Antibody recognition of a bacterial IS4 family transposase

The target is a bacterial transposase of the IS4 family, or possibly one domain of it. Its site is largely helical and mixes nonpolar side chains with charged ones.

Target sequence: MSSPPPTSHSALARFLLTVALIGSRQLQRQCQRIQRDIDALSDEALLAWVQRSPTWSLRRWLTVAELIKRGHRWRDIHPRQ

The binder is an antibody Fv, made of a heavy and a light variable domain.

Starting design: VH: QVQLQESGPGLVKPSETLSLTCTVSGFLYIHLEIHWVRQAPGKGLEWLGVIDYGGSPNYNTPFTSRLTISVDTSKNQFSLKLSSVTAADTAVYYCAREVRFALEHWGQGTLVTVSS VL: EIVLTQSPDFQSVTPKEKVTITCRASQSVQTIVHWYQQKPDQSPKLLIKHASELMSGIPSRFSGSGSGTDFTLTINSLEAEDAATYYCQQTFTLPDTFGQGTKLEIK

Predicted complex (target, then binder):
Amino acid sequence: MSSPPPTSHSALARFLLTVALIGSRQLQRQCQRIQRDIDALSDEALLAWVQRSPTWSLRRWLTVAELIKRGHRWRDIHPRQ
Amino acid sequence: QVQLQESGPGLVKPSETLSLTCTVSGFLYIHLEIHWVRQAPGKGLEWLGVIDYGGSPNYNTPFTSRLTISVDTSKNQFSLKLSSVTAADTAVYYCAREVRFALEHWGQGTLVTVSS
Amino acid sequence: EIVLTQSPDFQSVTPKEKVTITCRASQSVQTIVHWYQQKPDQSPKLLIKHASELMSGIPSRFSGSGSGTDFTLTINSLEAEDAATYYCQQTFTLPDTFGQGTKLEIK
Repeated sequence: MSSPPPTSHSALARFLLTVALIGSRQLQRQCQRIQRDIDALSDEALLAWVQRSPTWSLRRWLTVAELIKRGHRWRDIHPRQ
Repeated sequence: QVQLQESGPGLVKPSETLSLTCTVSGFLYIHLEIHWVRQAPGKGLEWLGVIDYGGSPNYNTPFTSRLTISVDTSKNQFSLKLSSVTAADTAVYYCAREVRFALEHWGQGTLVTVSS
Repeated sequence: EIVLTQSPDFQSVTPKEKVTITCRASQSVQTIVHWYQQKPDQSPKLLIKHASELMSGIPSRFSGSGSGTDFTLTINSLEAEDAATYYCQQTFTLPDTFGQGTKLEIK
């Protein structure tokens, strides 16, 4: 199966989309794995997990989002330091 | 499958800096948390600290002035440096990966002896 | 810092007997306590996480229980291969801490 000539706009578009989907799939897998861990934890464990998680981490912000979904307020979740 | 391997010199002189590397392989993670734990001969486990792939460490209180934990993301290597060592720092040093609070994956450990 | 105190420090046990090891935390750690087995010259091996969750591949004779400050590791019908040192660990509050260890020997 041969690809179109290299100057084809369709071939370039397919290449760029393939690269994006590969990266997006990896990110999606990581988010799903983290969410499964979050689903398994009690509210108190999630609150502790926020306190010990780095400020700029996917785990922390997914945990914060879950706590808000469970009815917690932002000020009760957000760590001070 | 995740694999961890500690490496570094086995002998360090007193007052010098102990330097170790943990190489992580078998998995590509956006968020990877690596802990360092040591065990003096015949003694229990002592938690030293933790770092994530973003380079934010947390240290056990007695070590805050002497311990540096860092990451080199280009090599998937985590480093430990402990300055001003004494014979009390003689131990097997482990790196371990956290999954959901617990240390599920451990390296095989490397013995570091502090001796003149 | 949360101190974990294990009991006993050492126990010599006849095969097939039930063994109970306790871990007491100086303040509540909810259920965020883990148990590790370490045989001589080996790395620690995670047996139980979150107080009672048995890890895949660990024999069912091992079990854990507890919450708050008091935690128990139980080995029903001890086997010769269970001779090891056992540690509890809390990871609820930084810094993470380990108990001092419990060494089991087989008579």

All structures and changes in binding described here come from computation, not experiment. Numbering runs sequentially along each chain, and binder residues are labelled heavy or light. Each trial makes one or more replacements in the parent, the best design so far, and is compared with it.

The first trial makes heavy F101Y in CDR-H3, where the phenylalanine lies against target L41, W49 and R52. Scoring this replacement suggests poorer binding, and the starting design remains the parent. The variant cannot be placed reliably on the target. Tyrosine adds only a hydroxyl, which may be costly to bury in these largely nonpolar surroundings.

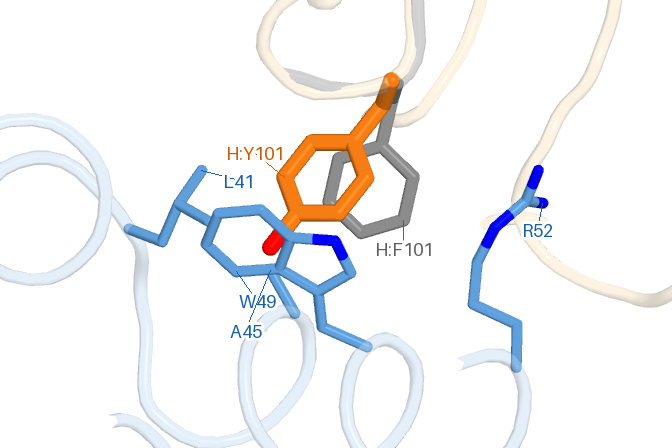
Heavy F101Y is overlaid on the parent's pose near target L41, A45, W49 and R52, with the old side chain gray, the new one orange and target residues blue. Dashes in these pictures mark polar contacts in a single prediction; the text follows the consensus of the predictions, so the two can differ.

Trial 2 combines heavy D52S + light Q30G. The CDR-H2 aspartate grazes target P54, while the CDR-L1 glutamine rests against target E44 and hydrogen-bonds to it. What the pair does is boost predicted binding, and the variant becomes the parent. Heavy S52 settles against P54, light G30 keeps only a faint contact with E44, and heavy R100 gains contact with target W49. A small neutral residue may fit better beside the proline, although this trial cannot separate the two replacements.

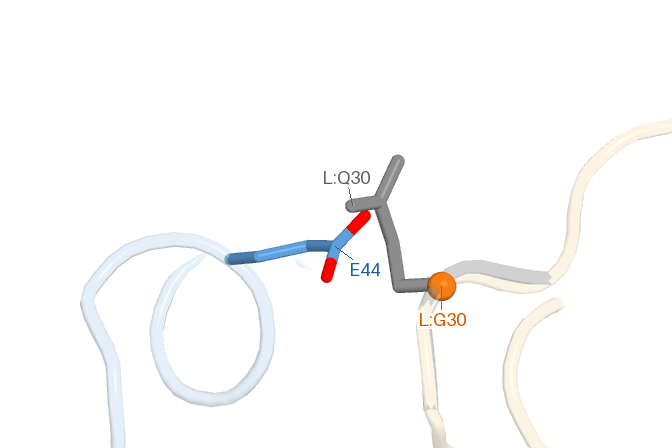
Light Q30G is shown beside target E44, with the old binder laid onto the new pose.

Trial 3 makes light D96E, lengthening a CDR-L3 side chain that forms a salt bridge with target R52. Introduce it and what you get is a large decline in predicted binding, so the aspartate stays. No dependable arrangement of the complex emerges. Since the charge is conserved, the likely difficulty is that an extra methylene misplaces the carboxylate.

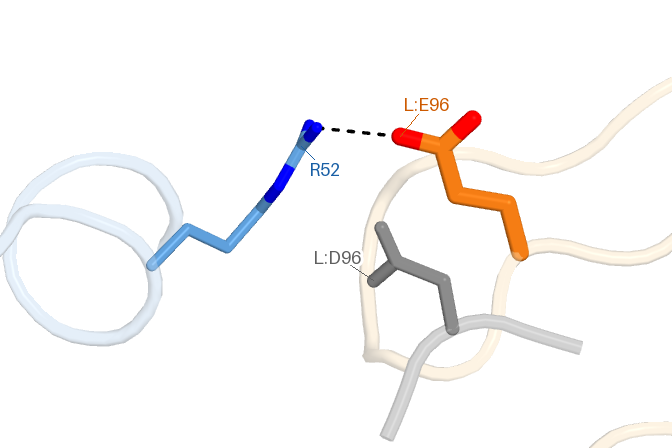
Light D96E is shown with target R52.

Trial 4 joins heavy I30M + light F92N + light D96I. In the parent, the CDR-H1 isoleucine touches target T18, I22 and Q30, the phenylalanine covers target E44 and A48, and the aspartate pairs with target R52. Scoring the set suggests poorer binding, and it is dropped. Its contacts are uncertain. Removing the charge that faces R52 is a plausible cost, but either of the other replacements could contribute.

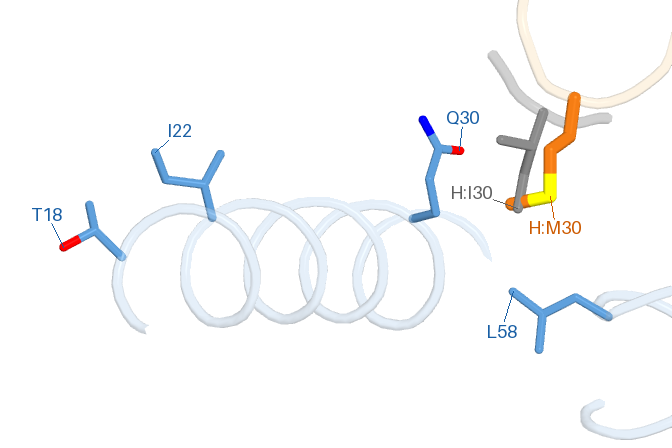
Heavy I30M is shown among target T18, I22, Q30 and L58.

Trial 5 makes heavy H31N + heavy F101L + light L94F. The CDR-H1 histidine lies against target I34 and L58, the phenylalanine against target L41, A45, A48, W49 and R52, and the CDR-L3 leucine against R52. What these replacements do together is strengthen modelled binding, and all three pass into the parent. In a shifted pose, heavy N31 touches I34 and hydrogen-bonds to target R59, heavy L101 retains A45, W49 and R52, and light F94 rests on R52. The new hydrogen bond may help, as may an aromatic ring beside arginine, but neither is tested alone.

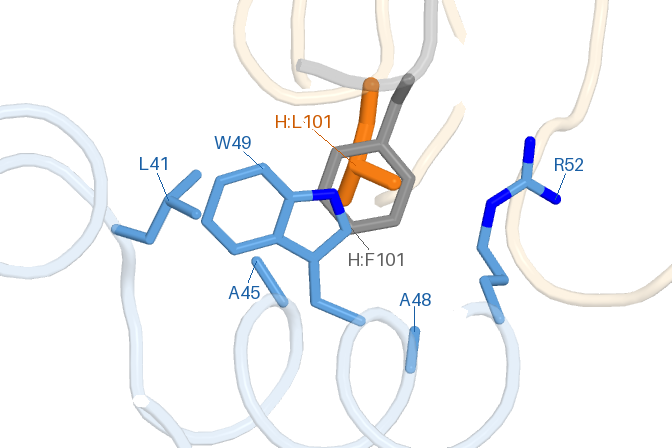
Heavy F101L is shown with target L41, A45, A48, W49 and R52.

Trial 6 combines heavy R100L + light G30M + light T91S. The CDR-H3 arginine forms a salt bridge with target D37 and leans on target L41, the glycine just reaches target E44, and the threonine has a backbone hydrogen bond to target R52. Introduce all three and predicted binding declines steeply, so the parent stands. The model settles on no clear pose. Loss of the salt bridge is a reasonable suspect, though the effects are entangled.

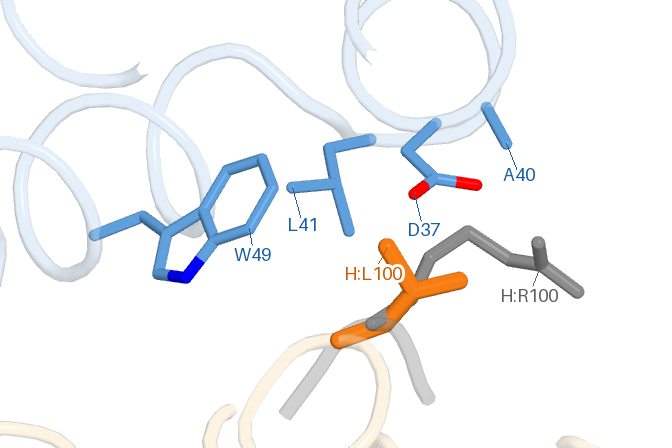
Heavy R100L is shown with target D37, A40, L41 and W49.

Trial 7 makes light T93W at a CDR-L3 position that only brushes target R52. Scoring it suggests weaker binding, and the threonine is kept. The tryptophan finds no lasting partner on the target. Elsewhere, light F92 gains contact with target E44, while heavy I30 loses a backbone hydrogen bond to target Q30. The bulky ring may disturb the fit without adding a contact of its own.

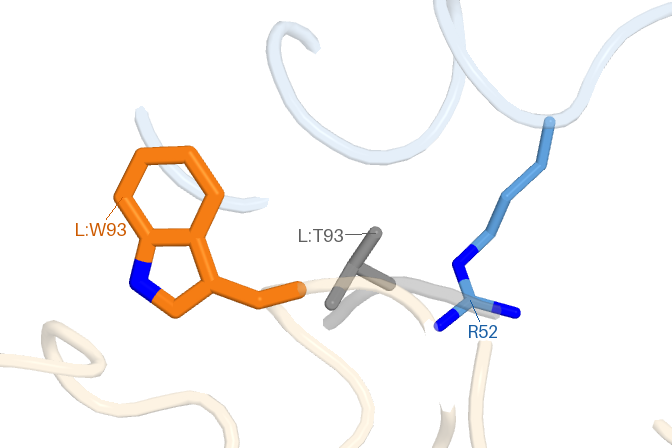
Light T93W is shown beside target R52.

Trial 8 pairs heavy F27Q + light I32K, in the first CDR of each chain. The phenylalanine rests on target R33 and the isoleucine on target A45. What this does is sharply reduce predicted binding, and neither replacement is retained. The new contacts cannot be assigned with confidence. Both changes exchange a nonpolar side chain for a polar one, so lost hydrophobic contact at either position could be responsible.

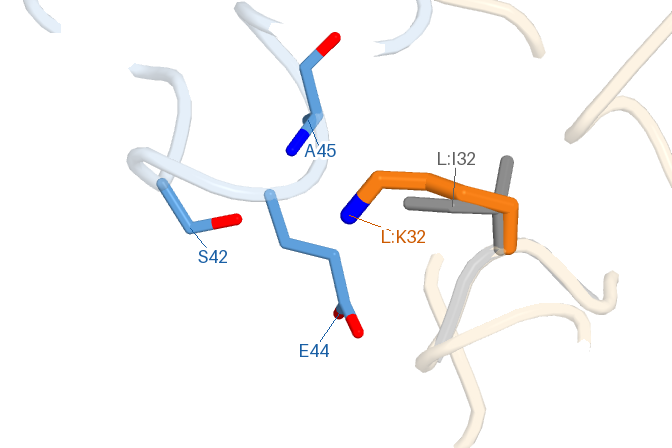
Light I32K is overlaid on the parent's pose near target S42, E44 and A45.

Trial 9 makes heavy N31D, where the asparagine touches target I34 and hydrogen-bonds to target R59. Introduce this charge and what you get is an improvement in predicted binding, giving a new parent. The aspartate keeps I34 and forms a salt bridge with target R33, though it also sits near the like charge of target D37. The pose shifts, bringing heavy L28 onto target I22 and heavy I30 onto target T18 and I22. The ion pair and added packing probably outweigh the repulsion.

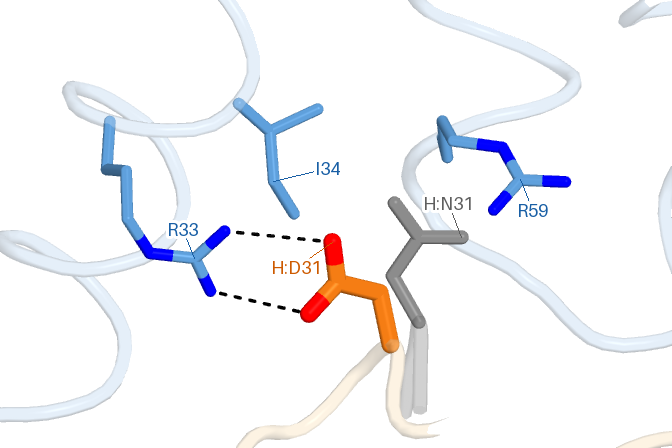
Heavy N31D is shown with target R33, I34 and R59, with the old binder laid onto the new pose.

Trial 10 makes heavy L101F, restoring the starting residue where leucine contacts target A45, W49 and R52. Scoring the replacement suggests better binding, and it is carried forward. Phenylalanine has the same partners, but its broad ring probably fills the space more fully. Heavy S52 also gains a backbone hydrogen bond to target R14, and heavy D31 is no longer close to target D37. The gain in trial 5 may therefore have come despite the leucine.

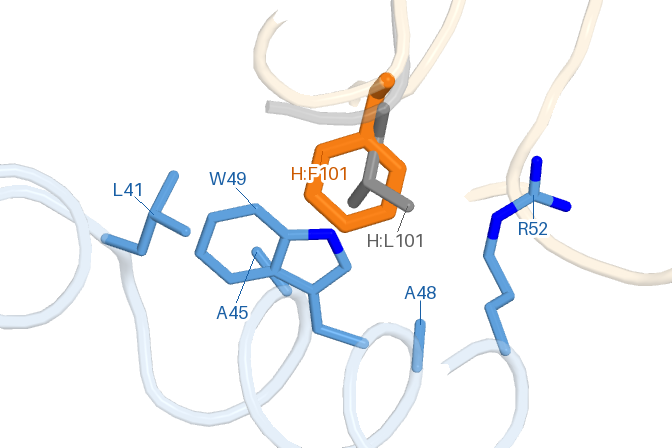
Heavy L101F is shown among target L41, A45, A48, W49 and R52.

Trial 11 makes heavy F101R, exchanging the ring that meets target A45, W49 and R52 for a positive side chain. What arginine does here is greatly reduce expected binding, so the parent is unchanged. No reliable pose is found. A charge would presumably be hard to bury on this patch, especially next to the target's own R52.

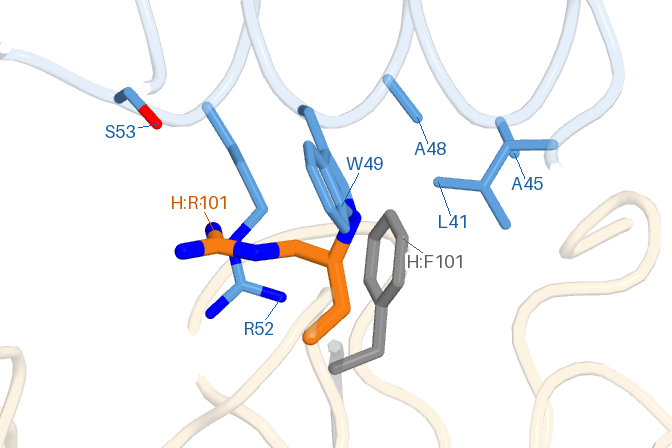
Heavy F101R is shown with target L41, A45, A48, W49, R52 and S53.

Trial 12 makes heavy D31S, where the aspartate pairs with target R33 and touches target I34. Introduce serine and the result is a large decline in computed binding, so the aspartate is retained. Serine makes only glancing contact with target R59, and CDR-H2 loses contacts with target R14, P54 and W56. With aspartate favored over both serine and asparagine, the negative charge appears to matter, perhaps also by holding the neighboring loop against the target.

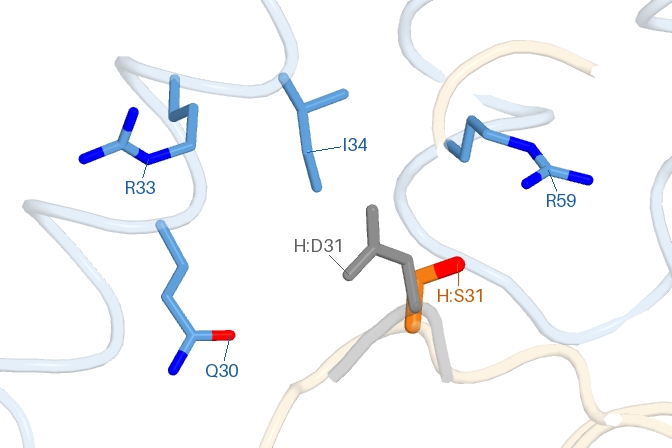
Heavy D31S is shown with target Q30, R33, I34 and R59.

Trial 13 combines heavy S52D + heavy R100L. The serine touches target P54 and has a backbone hydrogen bond to target R14, while the arginine lies on target W49 and pairs with target D37. Scoring the combination suggests much poorer binding, and it is set aside. The pose shifts, with heavy D52 hydrogen-bonding to target T55 and heavy L100 touching target D37, I38 and W49. Leucine cannot form the bridge to D37, and heavy D31 loses its own to target R33. These losses may explain the decline, which cannot be assigned to either replacement alone.

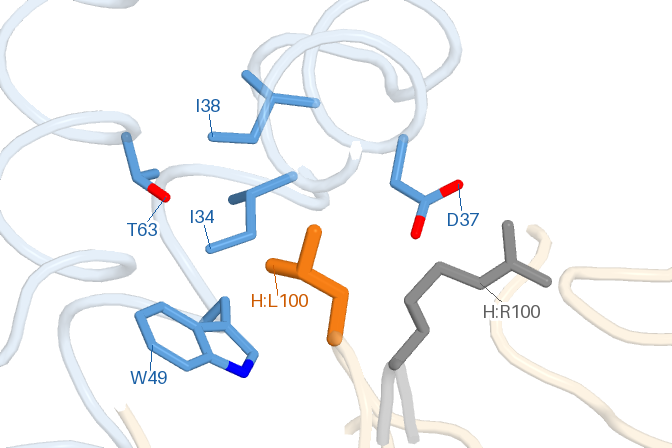
Heavy R100L is shown among target I34, D37, I38, W49 and T63.

Trial 14 makes light F92Y, adding a hydroxyl to a ring that lies over target E44 and A48. What this does, basically, is leave predicted binding about as it was, and the parent keeps phenylalanine. Tyrosine holds the contact with A48 but not with E44. This position seems to accommodate a hydroxyl more readily than heavy position 101 does.

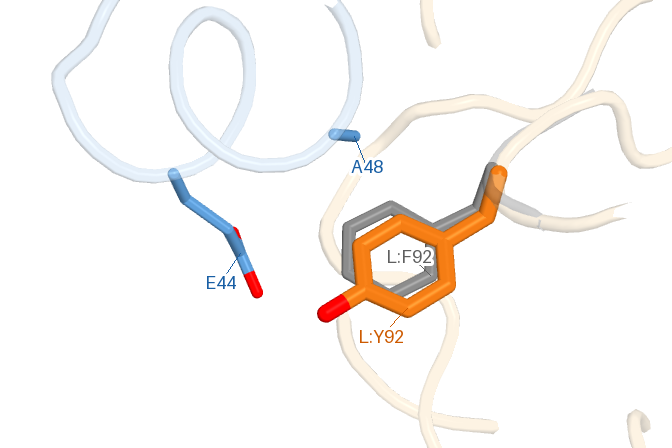
Light F92Y is shown beside target E44 and A48.

Trial 15 makes heavy F101V, putting a short branched side chain where the ring spans target A45, W49 and R52. Introduce valine and what you get is a steep fall in modelled binding, so phenylalanine stays. Valine reaches only W49. In CDR-H1, contacts with target L27 and Q30 are lost as heavy D31 picks up target S57 and L58. Valine is probably too small for the patch, which implies that nonpolar character alone is not enough.

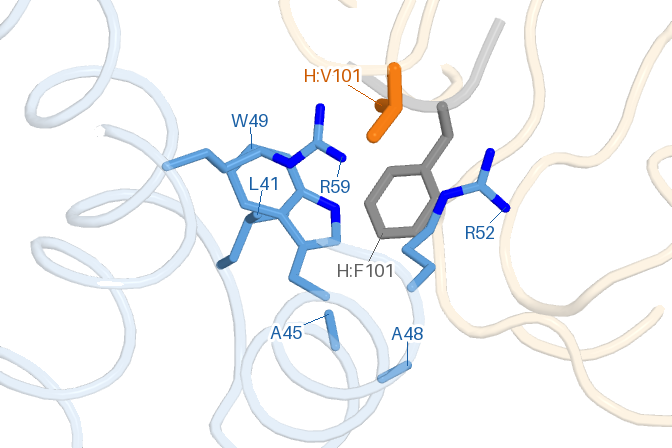
Heavy F101V is shown with target L41, A45, A48, W49, R52 and R59.

Trial 16 makes heavy I30P. The isoleucine now nestles among target F15, T18, V19, I22, L27, Q30 and L58, with a backbone hydrogen bond to Q30. Scoring the replacement suggests far poorer binding, and it is not kept. Proline touches only Q30, the pose shifts, and heavy F27 and heavy L28 lose contacts too. Proline restricts the backbone and lacks an amide hydrogen, so it may distort the loop as well as leave the hydrophobic surface uncovered.

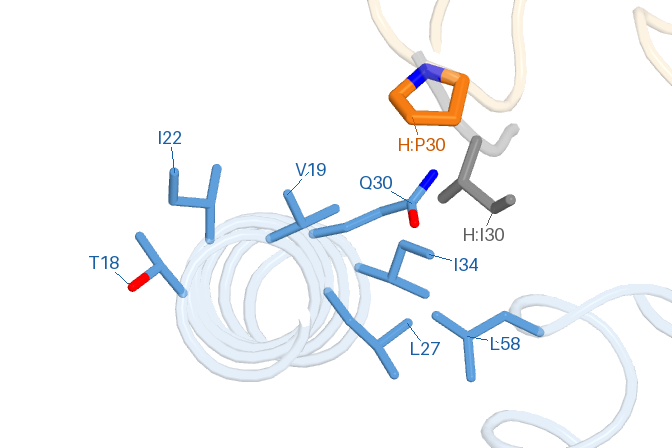
Heavy I30P is shown among target T18, V19, I22, L27, Q30, I34 and L58.

Trial 17 makes heavy S52D alone, at the serine that contacts target P54 and R14. What it does is reduce predicted binding, so serine remains. Aspartate still touches P54, but the backbone hydrogen bonds to R14 from this position and from heavy Y53 disappear, and heavy I30 loses target V19 and L27. In keeping with trial 2, a small neutral side chain seems to seat CDR-H2 better.

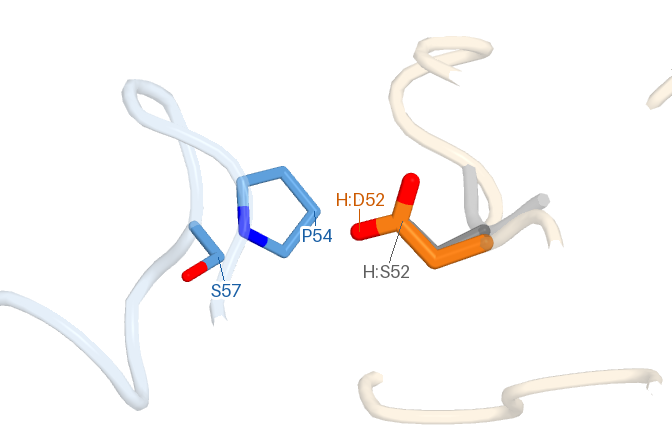
Heavy S52D is shown beside target P54 and S57.

The best design overall is the parent established in trial 10, which is predicted to bind far better than the start. It differs from the start by heavy H31D + heavy D52S + light Q30G + light L94F, and its interface is modelled with confidence.

Final design: VH: QVQLQESGPGLVKPSETLSLTCTVSGFLYIDLEIHWVRQAPGKGLEWLGVISYGGSPNYNTPFTSRLTISVDTSKNQFSLKLSSVTAADTAVYYCAREVRFALEHWGQGTLVTVSS VL: EIVLTQSPDFQSVTPKEKVTITCRASQSVGTIVHWYQQKPDQSPKLLIKHASELMSGIPSRFSGSGSGTDFTLTINSLEAEDAATYYCQQTFTFPDTFGQGTKLEIK

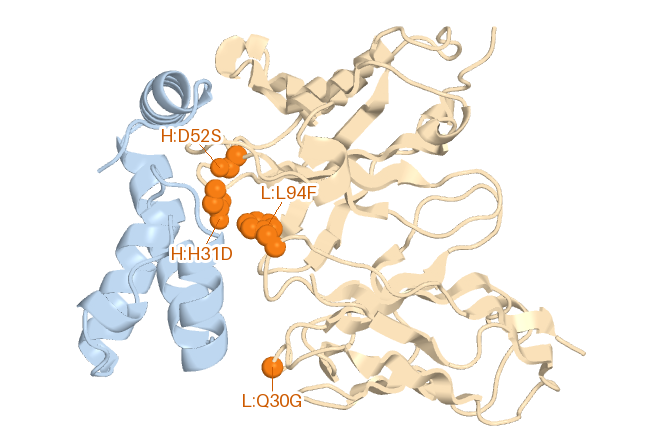
The final complex is shown with the target pale blue, the binder pale orange and the side chains that differ from the start as orange spheres.

Against this target, the predictions favor two hydrophobic anchors supported by matched charges. Isoleucine at heavy 30 occupies the surface around target F15, I22 and L27, and phenylalanine at heavy 101, preferred to every alternative tried, covers target A45, W49 and R52. Acidic side chains meet the target's arginines: heavy D31 pairs with R33, heavy E33 with R59, and heavy E98 and light D96 with R52. Heavy R100 supplies the opposite charge for target D37. Of these charged positions, only heavy 31 and light 96 are tested singly, and both favor aspartate.

Around that core, the predictions favor serine over aspartate at heavy 52, where CDR-H2 makes backbone hydrogen bonds to the target, and accept phenylalanine or tyrosine at light 92. Light G30 and light F94 are supported only as parts of combinations. The changes to avoid, by the same predictions, are proline at heavy 30, a polar, charged or small side chain at heavy 101, loss of the charge at heavy 31, tryptophan at light 93, and a longer acid at light 96.